A lone phenylalanine stood out at the binder's site on the target, a phosphatidylethanolamine-binding protein from Pseudomonadota. It was the only aromatic residue in a patch of loops rich in glycines, polar side chains and acids. The structures described here, and every effect on binding, came from computer predictions rather than measurements.

Target sequence: MTLAHRLSGLAPLLFCGIWAGAATAQDTFALTSPAIVSGGDLPSDLKCSRDGGDGLSPPLVWSTVPEGTQSLAVIMQHYPRGKIAGTDAPSQYWLLWNIPADTTAIPRGNPTSLGDEGADKDERFTGYTPPCSPRGARHEYTITLYALNAAPETLPSNDSLQVDWTTMTQAIGPLVISSSSFTFWN

Starting minibinder, 92 residues: KVTLERVQRKIEYAALQLADNPEAFAEQAQEYIDAFKAAGGSEEDIAKLESLLQFLLKNKGKIKAIGKAPYEKGSDLSPSYGPEYRKLLEEQ

Predicted starting complex, target first:
Amino acid sequence: MTLAHRLSGLAPLLFCGIWAGAATAQDTFALTSPAIVSGGDLPSDLKCSRDGGDGLSPPLVWSTVPEGTQSLAVIMQHYPRGKIAGTDAPSQYWLLWNIPADTTAIPRGNPTSLGDEGADKDERFTGYTPPCSPRGARHEYTITLYALNAAPETLPSNDSLQVDWTTMTQAIGPLVISSSSFTFWN
Amino acid sequence: KVTLERVQRKIEYAALQLADNPEAFAEQAQEYIDAFKAAGGSEEDIAKLESLLQFLLKNKGKIKAIGKAPYEKGSDLSPSYGPEYRKLLEEQ
Repeated sequence: MTLAHRLSGLAPLLFCGIWAGAATAQDTFALTSPAIVSGGDLPSDLKCSRDGGDGLSPPLVWSTVPEGTQSLAVIMQHYPRGKIAGTDAPSQYWLLWNIPADTTAIPRGNPTSLGDEGADKDERFTGYTPPCSPRGARHEYTITLYALNAAPETLPSNDSLQVDWTTMTQAIGPLVISSSSFTFWN
Repeated sequence: KVTLERVQRKIEYAALQLADNPEAFAEQAQEYIDAFKAAGGSEEDIAKLESLLQFLLKNKGKIKAIGKAPYEKGSDLSPSYGPEYRKLLEEQ
């Protein structure tokens, strides 16, 4: 039965699945930074003050958010040695929620007007923690932008030291429509 | 939400983050104060923020020392921001 054996050569299913299941690059919800090449090193001017940078937050830009988006959220995180994604909580570096859905960029430099901020890495302040990896170490950091179908009502509408990575991910997880991330090394 | 409390915390944290670069700290803090002004912040509250900035600049040597204090792993309080910085801020 030659027709049945030729179905094994249906590479079109892979092509159809790839093209049908993926948004076009123009319509893809895609997070980038004007200052950080994805998978690259943290630029020297963004490094912590010990390493000669100003330690301020990177600029973020993204494409058109998905239809139905009601708010946006940002998480920057790093898994220290011995911590396992999906099992352990990472170290948190930036927790930001209640970003208006019509926002298309976050400016560099710890902006004050976009969303609410959770605890920093040491849980002393709210906001952004610059990476300050031990000298000679090379750690991977991930920034993820989330499109949410609602504002996260279980999170406060103000900066809060009570919001850590676990609290934030539990609150936003059920609301996620889509997400986009990039990584960088420091 | 550019509130007095939020701007105060951002200035206080920036002083630690930029302890090695007081000029960059002053520039960042002024940007925060300017954002507060643009958001309709009161003259009284603007004066509080400007007073905070000058106090932190006057004490930059102490803040630099606090930011360099050893961090004890597993401590309930971070040694980089704890009772010493809190005590300093209370002197204002």

The binder's first helix lay across these loops, reaching that phenylalanine, target F125, and the target acids E117 and D159. Each step made one or two swaps in the reference, meaning the best design up to that point. Target residues are marked as such, and all others belong to the binder.

## Step 1: K10→F and Y13→H

In helix 1, K10 rested against target T112 and formed a salt bridge with target E117, while Y13 hydrogen-bonded to target D120 and leaned on target F125. Swapping them for phenylalanine and histidine brought a large predicted loss. The variant could not be placed reliably on the target. Removing a positive charge beside an acid was a plausible cause, though either swap could have contributed.

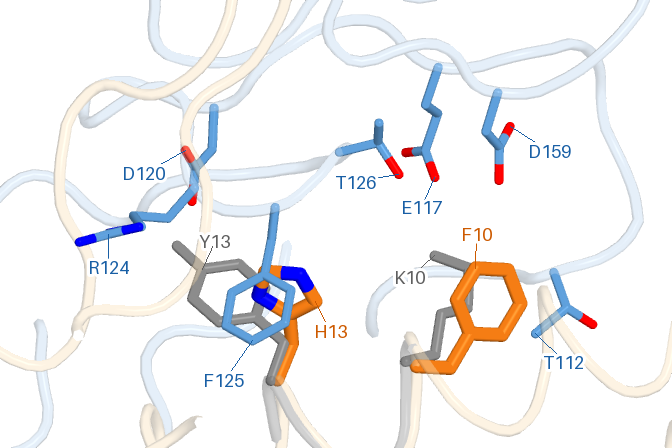
K10→F and Y13→H, laid onto the reference pose, with old side chains gray, new ones orange and target T112, E117, D120, R124, F125, T126 and D159 blue. In every panel, a dashed line is a polar contact in that particular model; the text follows the consensus of the predictions, so the two can differ.

## Step 2: K1→A and Y81→Q

Two loop residues changed: K1, which only grazed target T112 and S113, and Y81, which lay against target F125. Computed binding went down, and no dependable bound arrangement emerged. Y81 had the more substantial contact, so the loss of aromatic packing seemed the likelier explanation, but it was not tested alone.

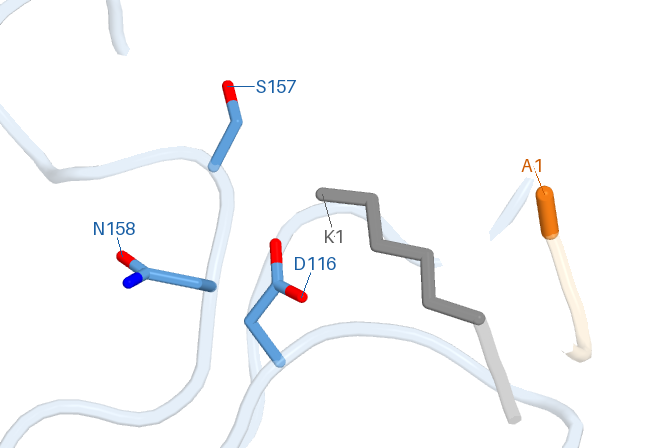
K1→A, shown with target D116, S157 and N158.

## Step 3: R6→M and L18→N

From helix 1, R6 formed salt bridges with target E117 and D159 and hydrogen bonds with the backbone of target T112 and G115. L18, farther along, brushed target D54. The double swap was far inferior by the score, and its position on the target was uncertain. Methionine is long but has neither arginine's charge nor its hydrogen-bond donors, which may explain part of the loss.

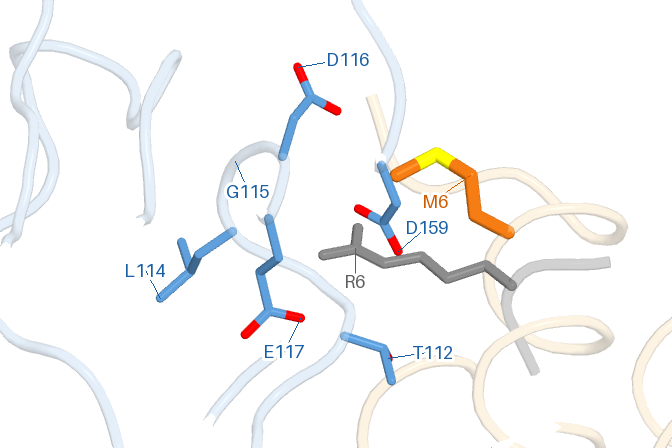
R6→M among target T112, L114, G115, D116, E117 and D159.

## Step 4: R6→N and Y71→R

Asparagine replaced R6 in its network of acids and backbone groups, while arginine replaced Y71, a helix 3 residue in faint contact with target D122. Together they were expected to reduce affinity. No trustworthy pose was available to inspect. Net charge was unchanged, which suggested that the location of a positive charge mattered more than the total.

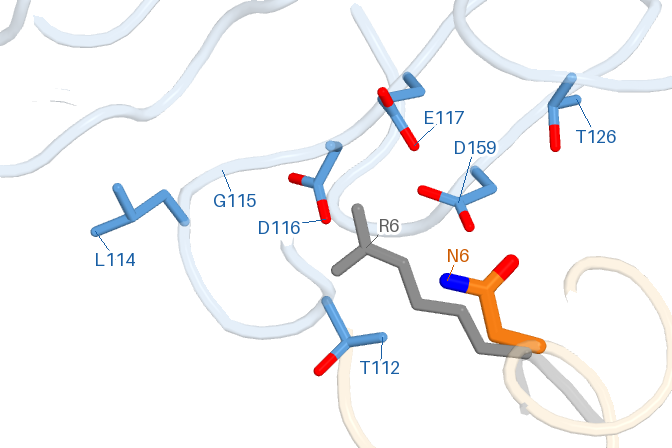
R6→N, overlaid on the reference pose, with target T112, L114, G115, D116, E117, T126 and D159.

## Step 5: R6→S and D20→S

Serine took the place of both the acid-bridging R6 and D20, a loop residue that skimmed target S49. Computed binding fell steeply. The new contacts could not be read with confidence, but serine was probably too short to span the partners of R6. Any effect of D20→S remained unresolved.

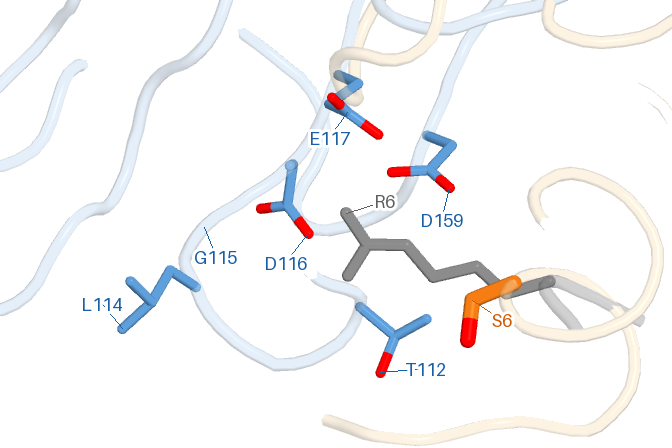
R6→S, placed on the reference pose, beside target T112, L114, G115, D116, E117 and D159.

## Step 6: Y71→Q

Y71 of helix 3, with its marginal contact to target D122, was swapped alone for glutamine. The result was a predicted gain, and this variant became the reference. Q71 settled against target R124. Nearby, G74 gained a backbone-to-backbone hydrogen bond with target E123, and D76 packed against and hydrogen-bonded to target S160. A slimmer, flexible polar side chain may have let the adjoining loop approach the target more closely.

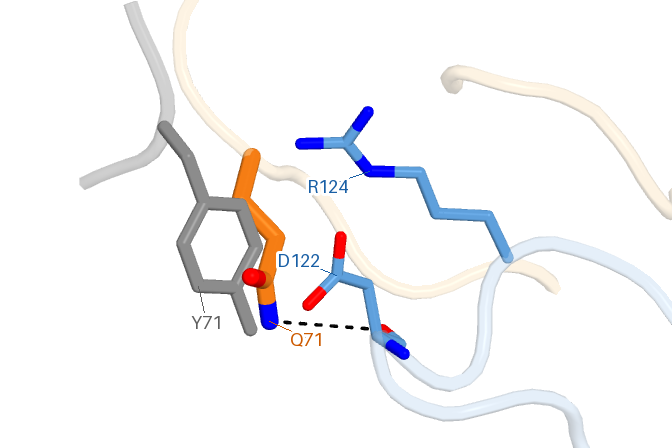
Y71→Q near target D122 and R124, with the old binder laid onto the new pose.

## Step 7: G67→V and P70→A

Neither G67 nor P70, both in helix 3, had a lasting contact with the target. With valine and alanine in their places, the design was superior by the score, so both swaps were carried forward.

The new residues made no steady contact either, but the binder shifted. V2 and V7 met target T112, and R6 added a hydrogen bond to the backbone of target L114, while Y13 let go of target D120 and L16 left target F125. Glycine and proline tend to destabilize helices, so a better-formed helix 3 was a reasonable inference, with the credit belonging to the pair.

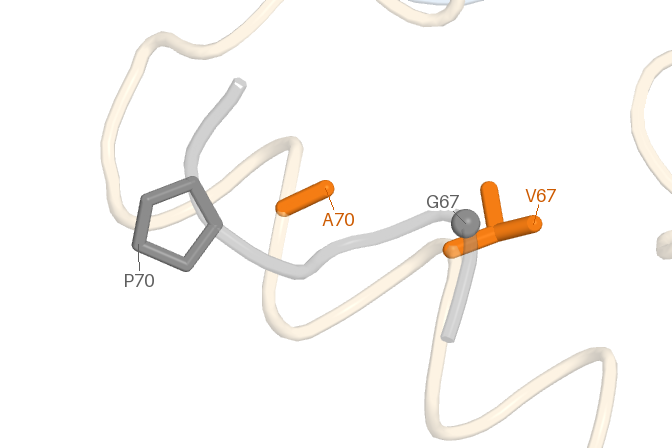
G67→V and P70→A, with the old binder laid onto the new pose and no target residue near enough to draw.

## Step 8: R6→T

R6 now hydrogen-bonded to the backbone of target T112, L114 and G115 and still paired with target E117 and D159. Threonine here was expected to reduce affinity sharply. T6 merely rested against target D159, and the binder moved: V2 and V7 lost their hold on target T112, while K10 paired with target D159, L16 met target F125 and L18 met target L56. This single swap isolated the value of R6, whose reach and charge the new contacts apparently could not replace.

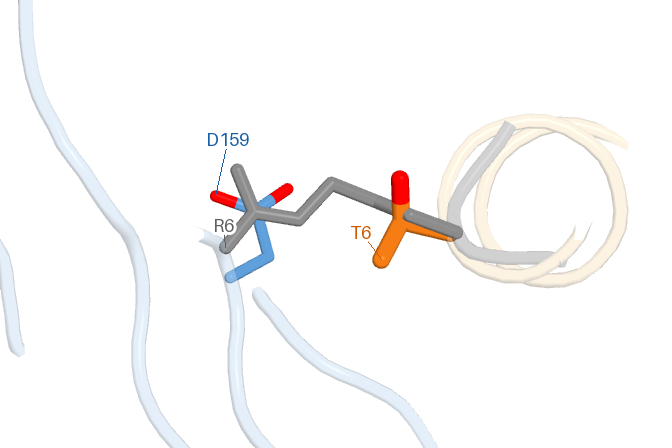
R6→T beside target D159, with the old binder superimposed on the new pose.

## Step 9: S75→V

S75 sat in the loop after helix 3, just within reach of target R50. With valine there, computed binding went up, and the variant became the reference. V75 touched target R50 just as lightly, and R6 lost its hydrogen bond to the backbone of target L114. The contacts did not explain the gain.

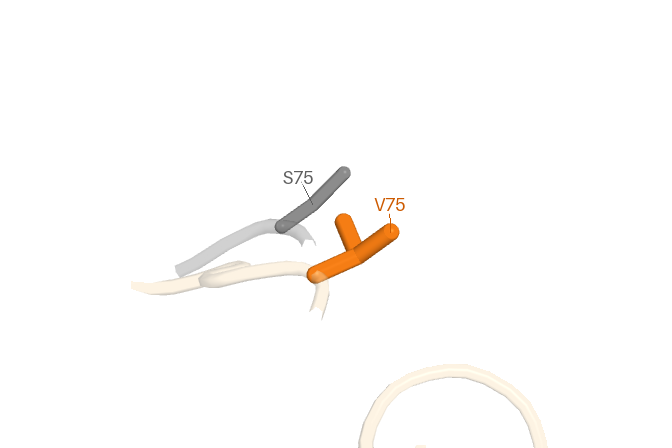
S75→V, with no target residue close enough to be drawn.

## Step 10: Y32→A

From helix 2, Y32 lay against target N110 and T112 and hydrogen-bonded to the backbone of target G109 and N110. Trimming it to alanine caused a large predicted loss. A32 kept no stable contact, presumably because a methyl group could not reach the loop. Ring and hydroxyl were removed together, so this step could not distinguish their roles.

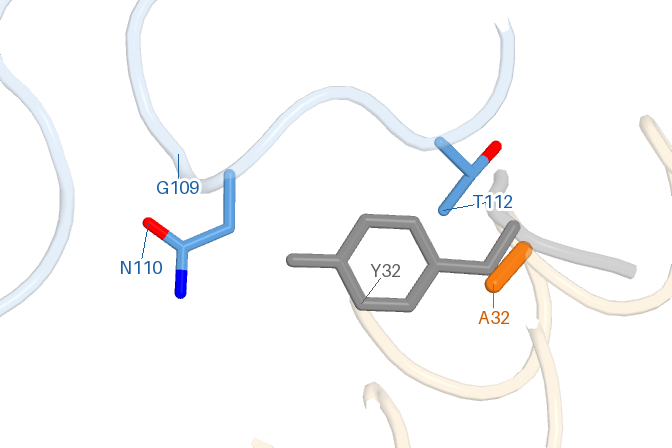
Y32→A facing target G109, N110 and T112.

## Step 11: Y32→F

Phenylalanine retained the ring that Y32 laid on target N110 and T112, omitting only the hydroxyl directed at the target backbone. The variant was far inferior by the score. F32 preserved the packing but made no hydrogen bonds. The hydroxyl therefore appeared to be central, since a ring alone covers polar backbone groups without giving them a partner.

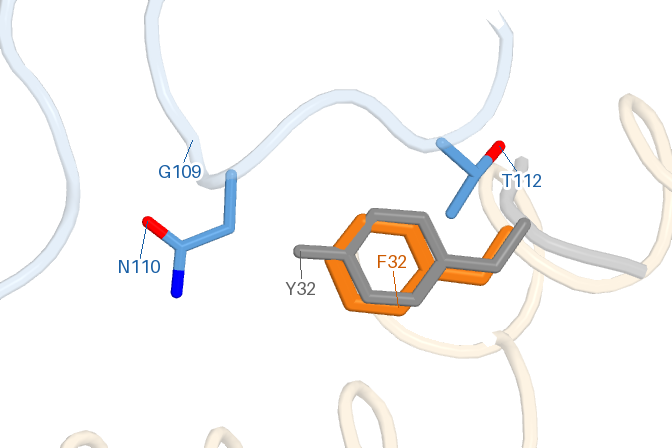
Y32→F alongside target G109, N110 and T112.

## Step 12: R9→Y

In the reference, R9 of helix 1 lay along target F125 and hydrogen-bonded to target T126. Computed binding dropped a long way with tyrosine. Y9 still contacted target F125 and formed a hydrogen bond to the backbone of target T126. Such similar contacts left the size of the loss unexplained, although giving up a positive charge near an acidic surface may have mattered.

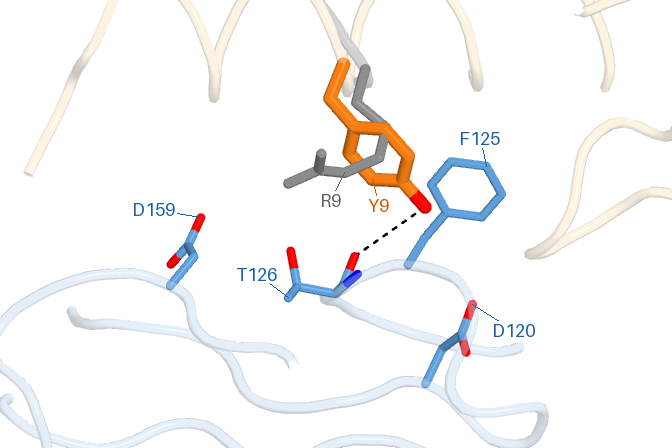
R9→Y with target D120, F125, T126 and D159.

## Step 13: Q28→M

Q28, in helix 2, by now made only glancing contact with target L56 and G109. Methionine was expected to reduce affinity. M28 did pack against target L56, so an added hydrophobic contact was no guarantee of improvement. A polar amide may have better suited this edge of the site.

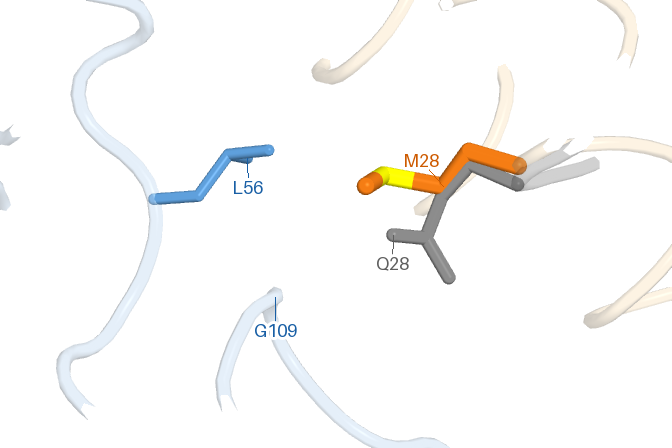
Q28→M next to target L56 and G109.

## Step 14: Y32→V

Valine, small and branched, replaced the tyrosine that engaged target G109, N110 and T112. The predicted loss was large. V32 had no persistent contact, and the binder shifted. K1 gained bonds to target D116 and S157, R6 traded the backbone of target T112 for that of target P111, and K10 parted from target N110 and E117. Y32 may thus have helped to position helix 1 as well.

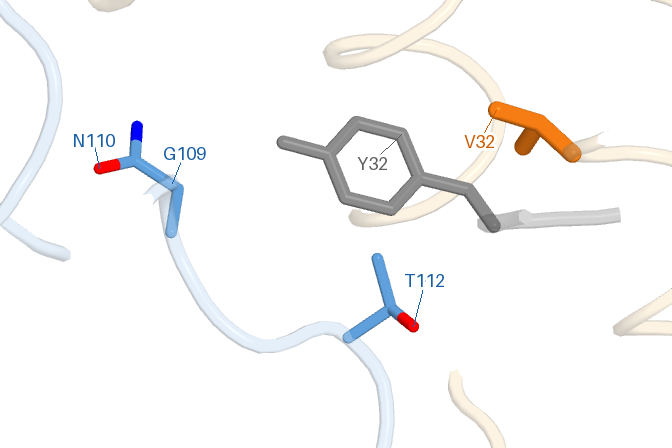
Y32→V opposite target G109, N110 and T112.

## Step 15: Y13→N and Q28→H

Y13 now hydrogen-bonded to the backbone of target G55 and rested on target L56, while Q28 lightly touched target L56 and G109. By the score, this pair of swaps was far inferior. H28 packed against target G109 and K1 reached the backbone of target S157, but N13 had no steady partner and Y81 left target F125. Asparagine was probably too short to stand in for tyrosine, though histidine may have shared the blame.

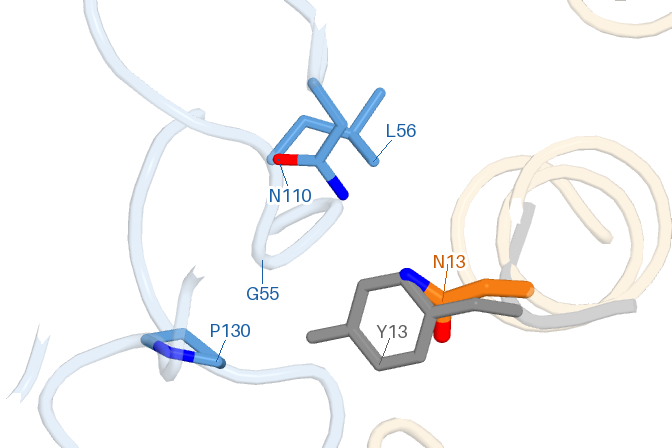
Y13→N with target G55, L56, N110 and P130.

## Step 16: K1→R and R6→S

K1 used its backbone to hydrogen-bond to target D116, and R6 linked target T112, G115, E117 and D159. After the swaps, computed binding went down markedly. R1 kept its backbone bond and added one to the backbone of target S157, whereas S6 only hydrogen-bonded to target D159. An arginine at the chain's tip apparently could not make up for the salt bridges lost at position 6.

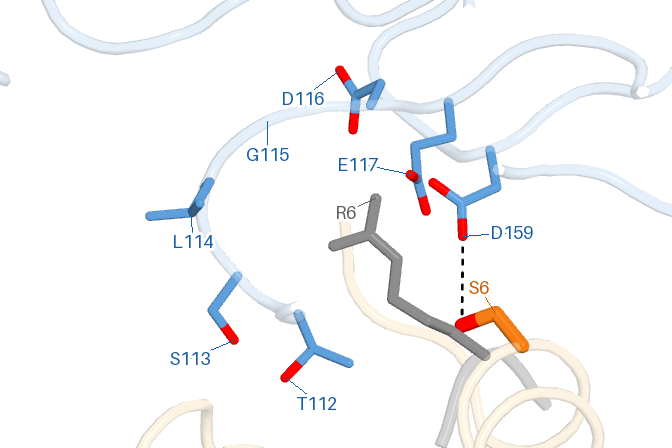
R6→S amid target T112, S113, L114, G115, D116, E117 and D159.

## Step 17: K10→Y and Q17→L

In helix 1, K10 paired with target E117, hydrogen-bonded to the backbone of target P111 and lay against target N110 and T112. Q17 contacted target D54 and L56, hydrogen-bonding to the backbone of the former. The two swaps were expected to reduce affinity greatly.

Both new residues kept the packing, and Y10 hydrogen-bonded to target E117, but the old salt bridge and backbone bonds were gone. Elsewhere, R6 gained contacts, R9 paired with target D120 and L18 left target D54. Filling the space seemed insufficient without the matching polar groups, though neither swap was isolated.

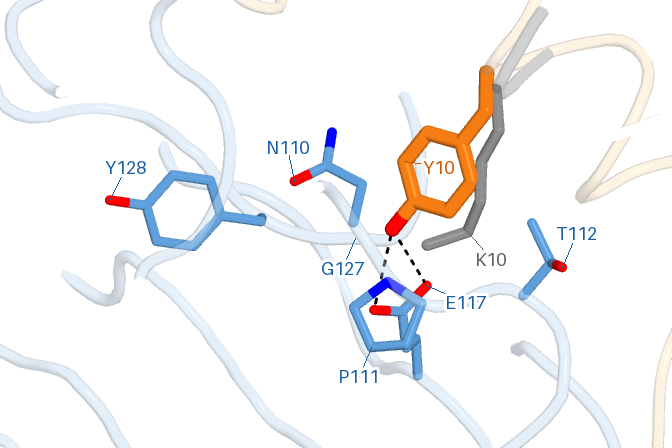
K10→Y among target N110, P111, T112, E117, G127 and Y128.

## Step 18: L18→F

L18, near the end of helix 1, rested against target D54. Enlarging it to phenylalanine gave a large predicted loss, and the binder had no reliable placement. The rigid ring may have crowded the target loop or the binder's own helices, but there were no contacts to confirm this.

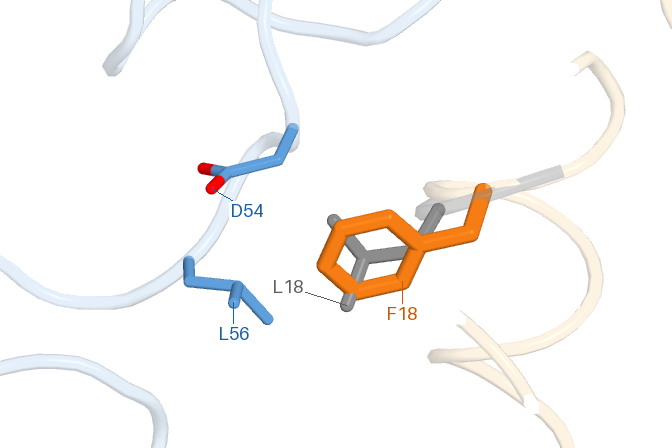
L18→F near target D54 and L56.

## The resulting design

The best design was the reference established in step 9. It carried G67→V, P70→A, Y71→Q and S75→V, was far superior to the start by the score, and had a confidently predicted interface.

Final sequence: KVTLERVQRKIEYAALQLADNPEAFAEQAQEYIDAFKAAGGSEEDIAKLESLLQFLLKNKGKIKAIVKAAQEKGVDLSPSYGPEYRKLLEEQ

In this model, Q71 hydrogen-bonded to the backbone of target S49. In the following loop, D76, S78, P79, S80 and Y81 lay against target C132, P130, D122, R124 and F125, respectively.

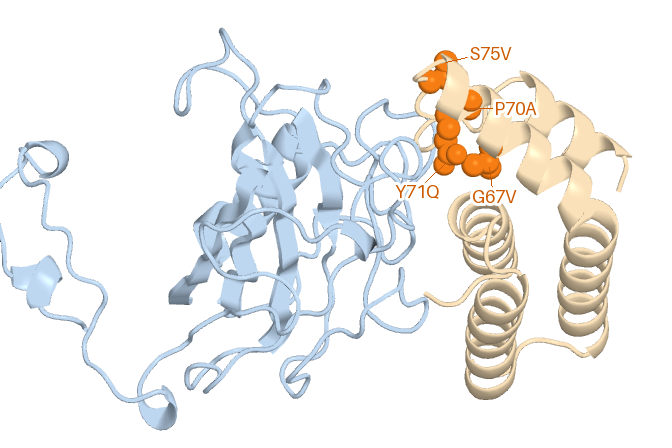
The whole final complex, with the target pale blue, the binder pale orange and side chains that differ from the start as orange spheres.

The predictions favored long side chains able to pair with this target's acids and exposed loop backbone. The clearest cases were arginine at position 6, spanning target E117, D159 and nearby backbone, and tyrosine at 32, offering its hydroxyl to target G109 and N110. Single swaps also favored arginine over tyrosine at 9, leucine over phenylalanine at 18 and glutamine over methionine at 28. Support for K10, Y13, Q17 and Y81 came from their contacts and from paired swaps, and was less certain.

The predicted gains came in helix 3 and the loop after it: glutamine at 71, valine at 75, and valine with alanine in place of the helix's glycine and proline. The predictions argued against shortening the anchors at 6 and 32, removing positive charge from the contact face of helix 1, and trading hydrogen bonds for hydrophobic packing alone.